The target is a bacterial universal stress protein: MTLQYKRILVAIDGSKEADWAFKKSLEIAKRNEAALNLIYVVDTRSYSAMTKSVPDPEDRIFDHGKELLNNYKKDALASGISSVHVYAVPGSPEKVISRDYAKRLDIDLIVCGAQGLNAVEQYILGSVSQHIVSSSPCDVLVVRREQKTEE

The starting design is a 65-residue minibinder: MSEEEKALKELLAKAEALGVAKPDNPVYIQPANPAVRKLLKKLAKKYGKFKYFYFFNFLIKKLKQ

In silico complex, binder last:
Amino acid sequence: MTLQYKRILVAIDGSKEADWAFKKSLEIAKRNEAALNLIYVVDTRSYSAMTKSVPDPEDRIFDHGKELLNNYKKDALASGISSVHVYAVPGSPEKVISRDYAKRLDIDLIVCGAQGLNAVEQYILGSVSQHIVSSSPCDVLVVRREQKTEE
Amino acid sequence: MSEEEKALKELLAKAEALGVAKPDNPVYIQPANPAVRKLLKKLAKKYGKFKYFYFFNFLIKKLKQ
């Protein structure tokens, strides 16, 4: 018993930073016997400009997101996680993740990636991650790009 | 139990739940509890300027001894 985190939400966007966040969330989910929730938020403002000339653009946007999420779900199940759920959702990523789904799913840990570090070893967040950190109702874990090890 | 002692207990529980971060996979934790956030910043300042969980793991190991 004595498990700290029960429901984890991972922000997925197809970047290598999100991939690292996902891999770390697997370790934590195993350690805590936690449910893993993977969310891909389709920022409709960005796709709206691109999809004007494409028939049925909403289906394409969500199909891509669903495929990405299902690949991650497959990896999580293969790794031994027993409770994995995926969400492809339209909207503003920071609002959907921290204000809507974190509360709706009763999330106790949000996991997201960082873009990198500056020369003084401080992490640099994208705008989405910054908003999540500042507005989250629960703990936030930021996973940065892997660096060389000293040992 | 003082507020700081409660915050430390919560911080140690989170560290144990998150596991040991390796130097090649550092993480930053932002606790939702403001008292825990304040304590984490205080400890990071005292023992170093890193906000990574690797430094946090080092600190926890030192405090548990």

All structures and binding effects here are computed rather than measured.

The first trial is Y28Q, in the binder's strand. Y28 rests against target Y123 and V142 and shares a backbone hydrogen bond with V142. The substitution is predicted to leave the binder no more or less sticky, so the starting design remains the current lead. Glutamine gives up the packing on V142 but keeps the Y123 contact and the backbone bond, which needs no aromatic ring.

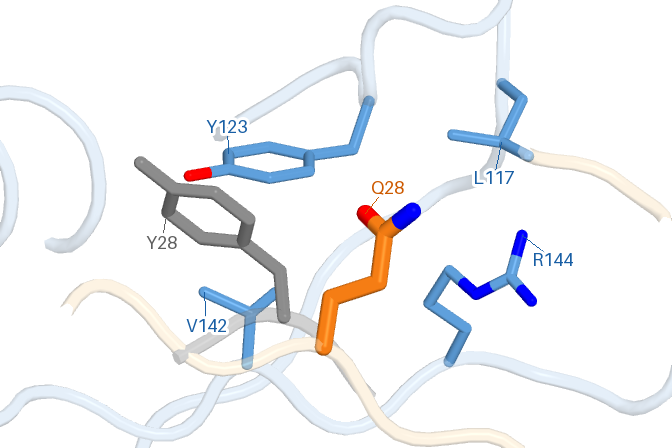
Y28Q near target Y123 and V142, with the old side chain gray, the new one orange and target residues blue. Each close-up shows one of several predicted models, with close polar atoms joined by dashes; some don't hold up in repeat predictions, and the text doesn't count them.

Next comes L18I+Y52W. L18, in the binder's first helix, nestles against target Y5, I28 and L141, while Y52, in its third helix, grazes target Y123. Relative to the current lead, the pair does not alter the predicted association and is set aside. Isoleucine keeps Y5 and I28 but loses L141, and tryptophan only brushes target E121. Position 18 seems to accept another hydrophobic side chain of similar size.

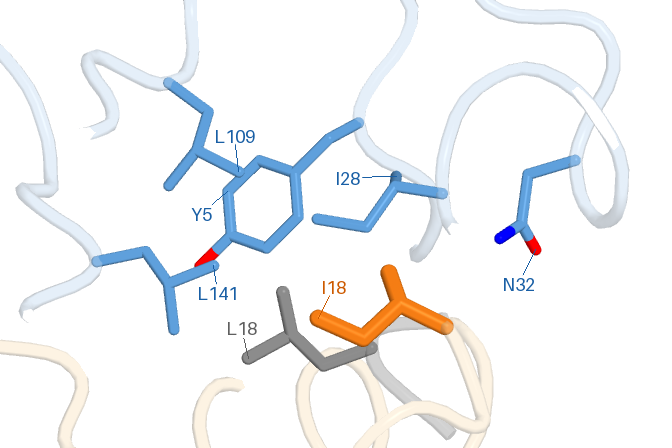
L18I among target Y5, I28 and L141.

K14I+A17G changes the first helix. Binder K14 forms a salt bridge with target D139, and A17 touches target Q4 and Y5 while its backbone bonds to N32. The variant may be about equally potent at binding, by prediction, and is not kept. The salt bridge and the alanine's packing disappear, though the bond to N32 survives. Neither side chain appears essential.

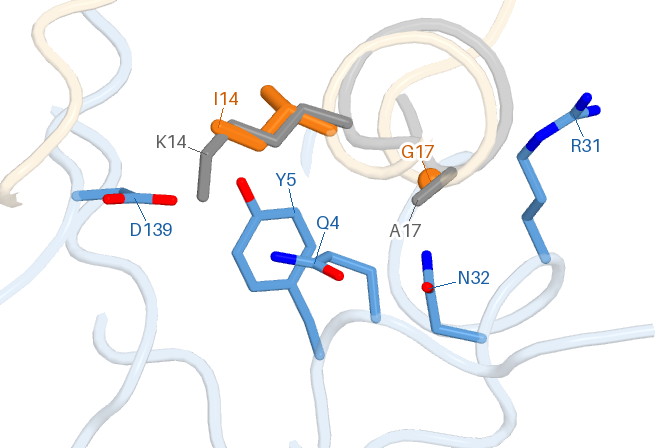
K14I+A17G beside target Q4, Y5, N32 and D139.

D24N replaces a binder loop aspartate that lies against the like-charged target E146. The computed affinity stays about where it was, as does the current lead. Asparagine keeps the contact without the charge, and binder P26 now touches E146 too. The repulsion probably costs little.

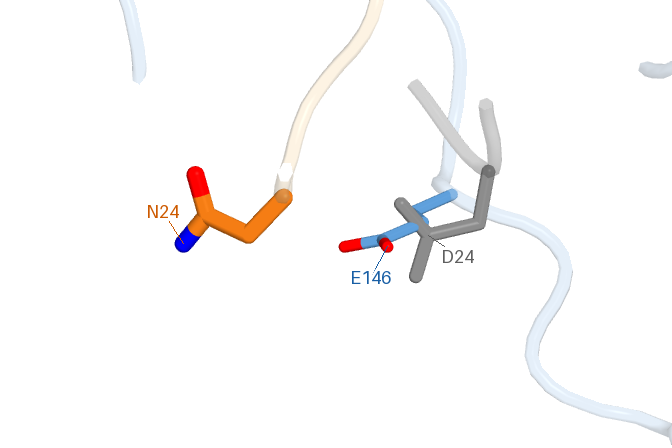
D24N beside target E146, with the old binder laid onto the new pose.

Y52H returns to the third-helix tyrosine that grazes target Y123. The result is modelled to bind about as tightly as the current lead and is not adopted. Histidine meets target L117, E121 and Y123 and hydrogen-bonds to the E121 backbone, while binder V27 loses target V143. These changes may offset each other, but added contacts evidently do not guarantee a better design.

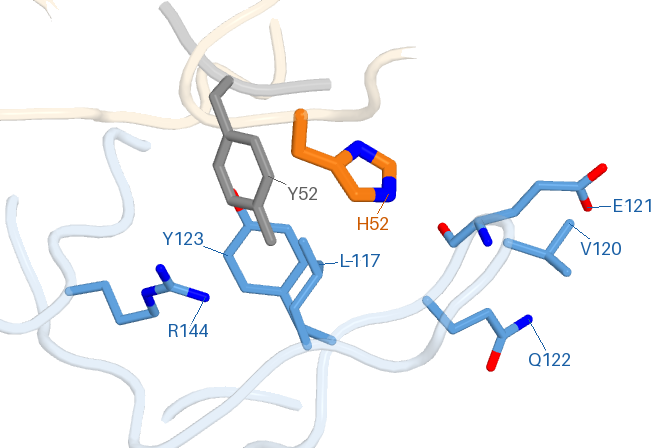
Y52H among target L117, E121 and Y123.

K14Q+P26A replaces the lysine paired with target D139 and a loop proline resting on target R144. Together they render the binder less sticky in the prediction, and both are dropped. The binder shifts: Q14 touches target L3 and hydrogen-bonds to D139, A26 makes only glancing contacts, and V27 leaves target L141. New bonds to target R31 and R144 do not compensate. Since the salt bridge was dispensable earlier, losing the rigid proline just before the strand is a plausible cause, though neither substitution is tested alone.

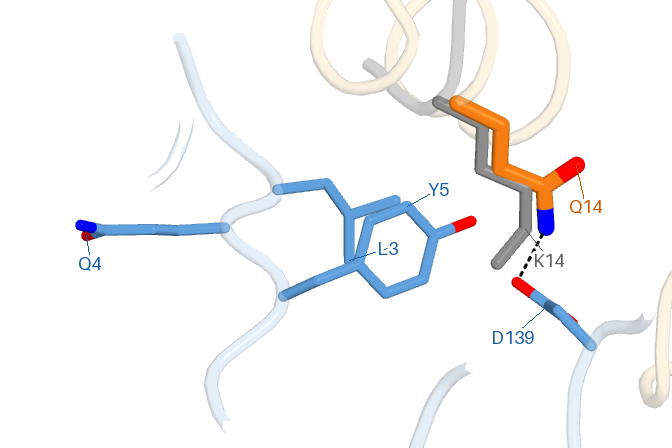
K14Q near target L3 and D139.

In E16D+P23S, the first-helix glutamate bonds through its backbone to target R31, and the loop proline has no lasting target contact. The pair strengthens the predicted association and becomes the current lead. D16 keeps the backbone bond, adds a salt bridge to R31 and touches target M1, while S23 brushes target K24. The shorter acid may place its charge better, or serine may let the loop relax; the trial cannot separate the two.

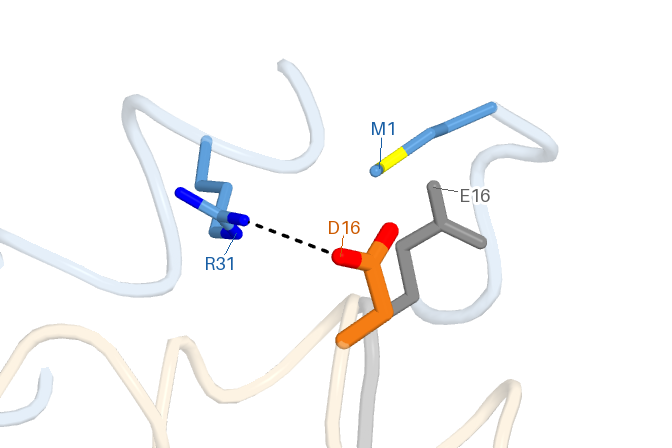
E16D with target M1 and R31.

I29F alters a strand residue that only skims target Y5, V140 and L141. The prediction is that it makes the binder more potent at binding, and it is carried forward. Phenylalanine settles against target D139 and L141, and binder L18 gains target L109 and a backbone hydrogen bond to target K24. The larger ring probably fills space that isoleucine leaves open, helping to seat both strand and helix.

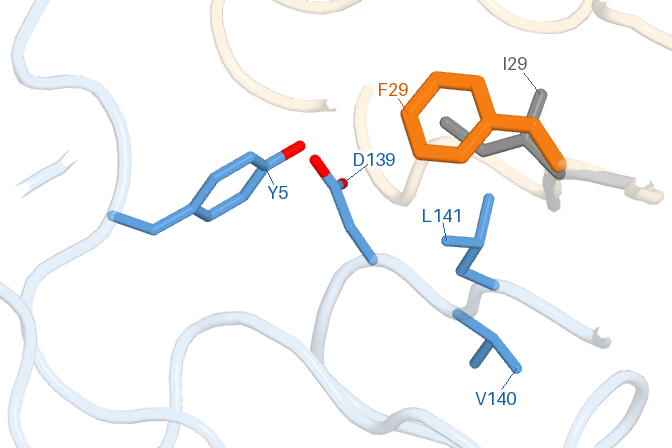
I29F beside target Y5, D139, V140 and L141.

L18N replaces the helix leucine that now contacts target Y5, I28, L109 and L141. The predicted affinity falls sharply, so leucine stays. Of those partners, asparagine keeps only Y5. The binder moves, and its D16 loses both the salt bridge and the backbone bond to target R31. Isoleucine was tolerated here, so the likely problem is polarity: an amide gives up water on entering a hydrophobic patch and gets little back.

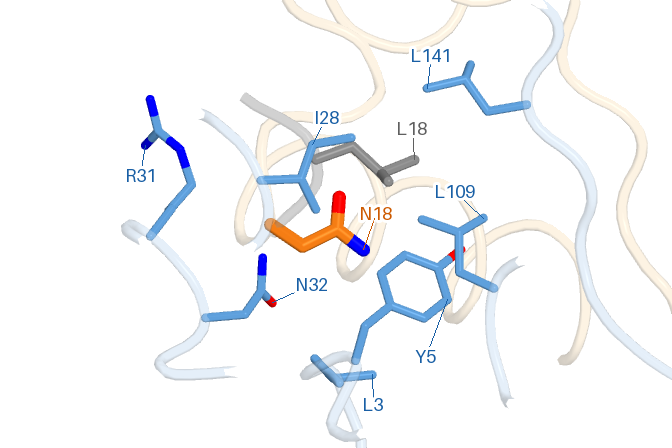
L18N among target Y5, I28, L109 and L141.

S23T+F29K changes the loop serine that brushes target K24 and the strand ring lying on target D139 and L141. The variant is modelled as a far looser binder than the current lead and is rejected. T23 behaves much like serine. K29 forms a salt bridge with D139 but loses L141, and the binder sits differently. Lysine is the likelier culprit, which suggests that a charge pair cannot replace hydrophobic packing here.

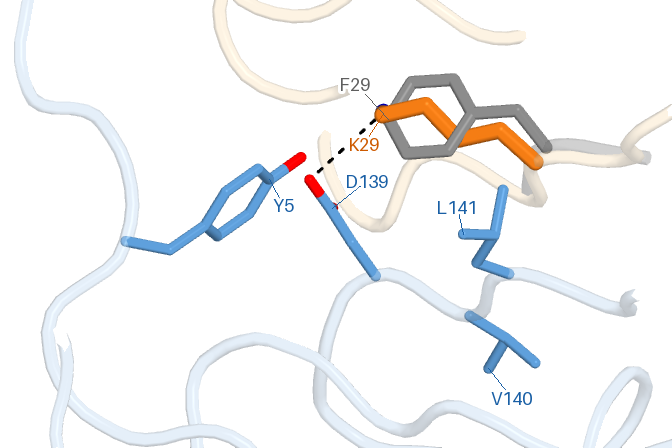
F29K near target D139 and L141.

F53M replaces a third-helix ring that leans on target Y123. It leaves the binder about as sticky in the prediction and is not kept. Methionine only skims target Q122 and Y123, and binder F55 loses target R144. These contacts seem to contribute little in this design.

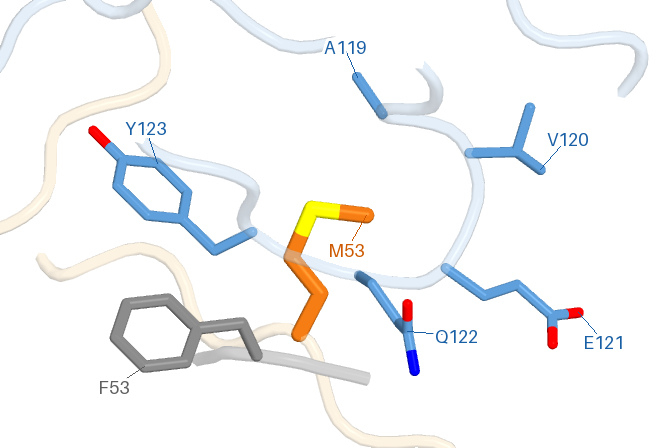
F53M beside target Q122 and Y123.

F55Y adds a hydroxyl to the third-helix ring resting on target R144. It does not appreciably alter the computed association, and the current lead stands. Tyrosine makes the same contact, presumably through the ring that both residues share.

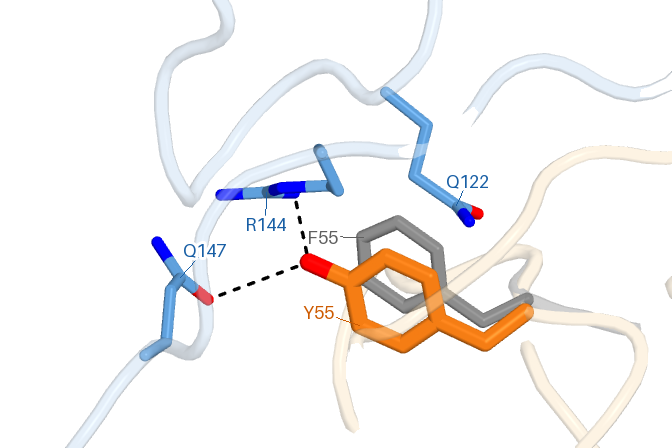
F55Y near target Q122, R144 and Q147.

A17S+F55Y combines that substitution with one at the helix alanine touching target Q4, Y5 and N32. The binder is expected to be about equally potent at binding, and neither is retained. Serine keeps those contacts and hydrogen-bonds to the backbone of target T2, while Y55 now hydrogen-bonds to target R144. Such bonds may merely replace ones to water, for little net gain.

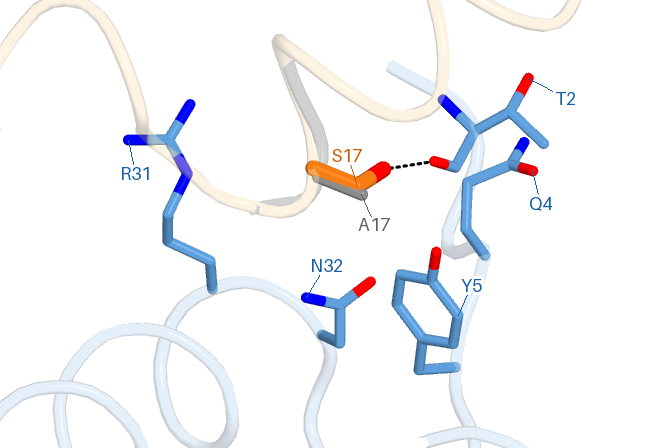
A17S among target T2, Q4, Y5 and N32.

F29Q+A32S changes the ring on target D139 and L141, along with a loop alanine that touches target C138 and bonds through its backbone to D139. The predicted affinity falls steeply, and the pair is discarded. The variant cannot be placed reliably on the target, so there are no new contacts to interpret. Another polar residue at position 29 fits the lysine result, although A32S may share the blame.

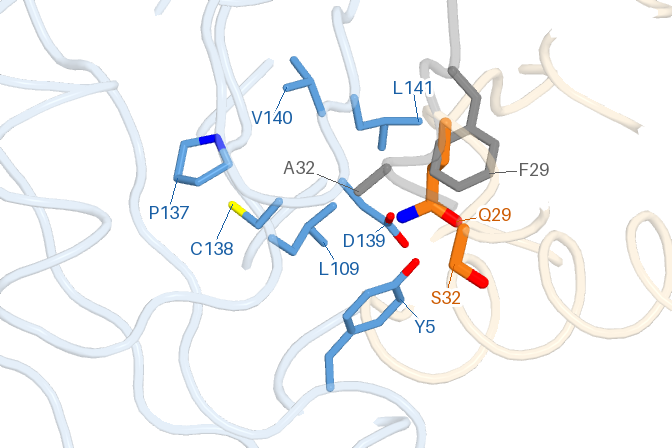
F29Q+A32S laid onto the earlier design's pose, near target C138, D139 and L141.

N25K+Y28Q alters the strand and the loop before it. Binder N25 touches target W20 and V143 and bonds to the R144 backbone, while binder Y28 lies on target V133 and V142. The result is predicted to bind more tightly and becomes the current lead. K25 lies against the oppositely charged target E146. Q28 keeps the backbone bond to V142 and adds hydrogen bonds to target R144 and the Q122 backbone, and binder Y54 and F55 gain target Y123. Y28Q alone made no difference in the starting design, so the gain may come from lysine, from the pair, or from glutamine in its changed surroundings.

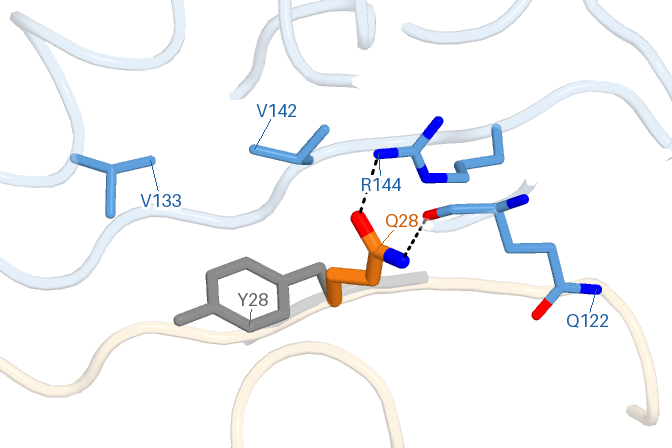
Y28Q among target Q122, V133, V142 and R144.

A13N replaces a first-helix alanine that sits against target Q4. It renders the binder less sticky in the prediction, so alanine stays. Asparagine hardly reaches Q4, and a new backbone bond from binder A17 to target R31 does not make up for it. Alanine probably fits more snugly, and it also favors a helix more than asparagine does.

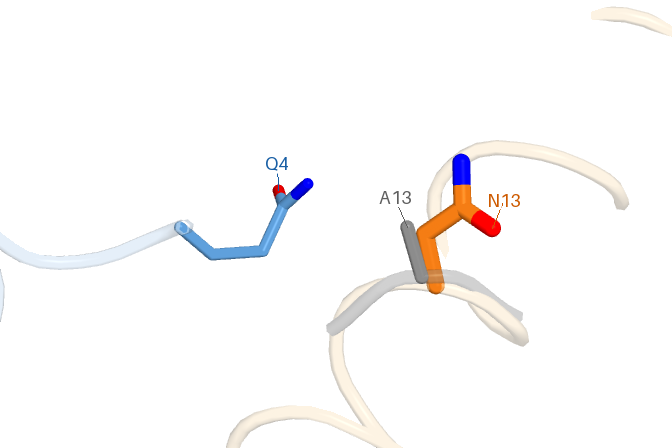
A13N beside target Q4.

The best design overall carries E16D+P23S+N25K+Y28Q+I29F. Its interface is modelled with confidence, and it is predicted to bind far better than the start.

Its sequence is: MSEEEKALKELLAKADALGVAKSDKPVQFQPANPAVRKLLKKLAKKYGKFKYFYFFNFLIKKLKQ

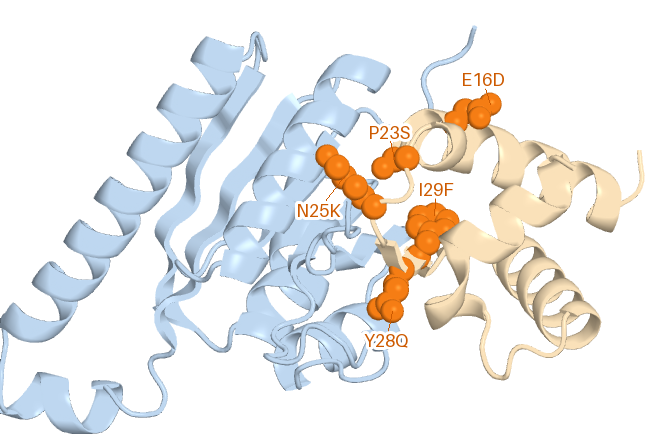
The final complex, with the target pale blue, the binder pale orange and side chains that differ from the start as orange spheres.

Against this target, the predictions favor hydrophobic side chains around target L141. Binder position 18 suits leucine, with isoleucine apparently tolerated, facing target Y5, I28 and L109. Position 29 does best with phenylalanine among the residues tried. Every variant with a polar or charged residue at either position fares far worse, even when it gains a salt bridge.

Alongside this patch, binder positions 26, 28 and 30 pair backbone to backbone with target R144, V142 and V140. The predictions favor a small alanine at binder position 13 and, less certainly, keeping P26 and A32. They also favor two binder pairs whose members cannot be credited separately: D16 near target R31 together with S23, and K25 beside target E146 together with Q28 bonding to target R144.

The binder's third-helix aromatics cover target Y123 and its surroundings, but the substitutions tried there make little difference. The predictions therefore favor securing the hydrophobic patch and the strand pairing first, and never trading that packing for an extra polar contact.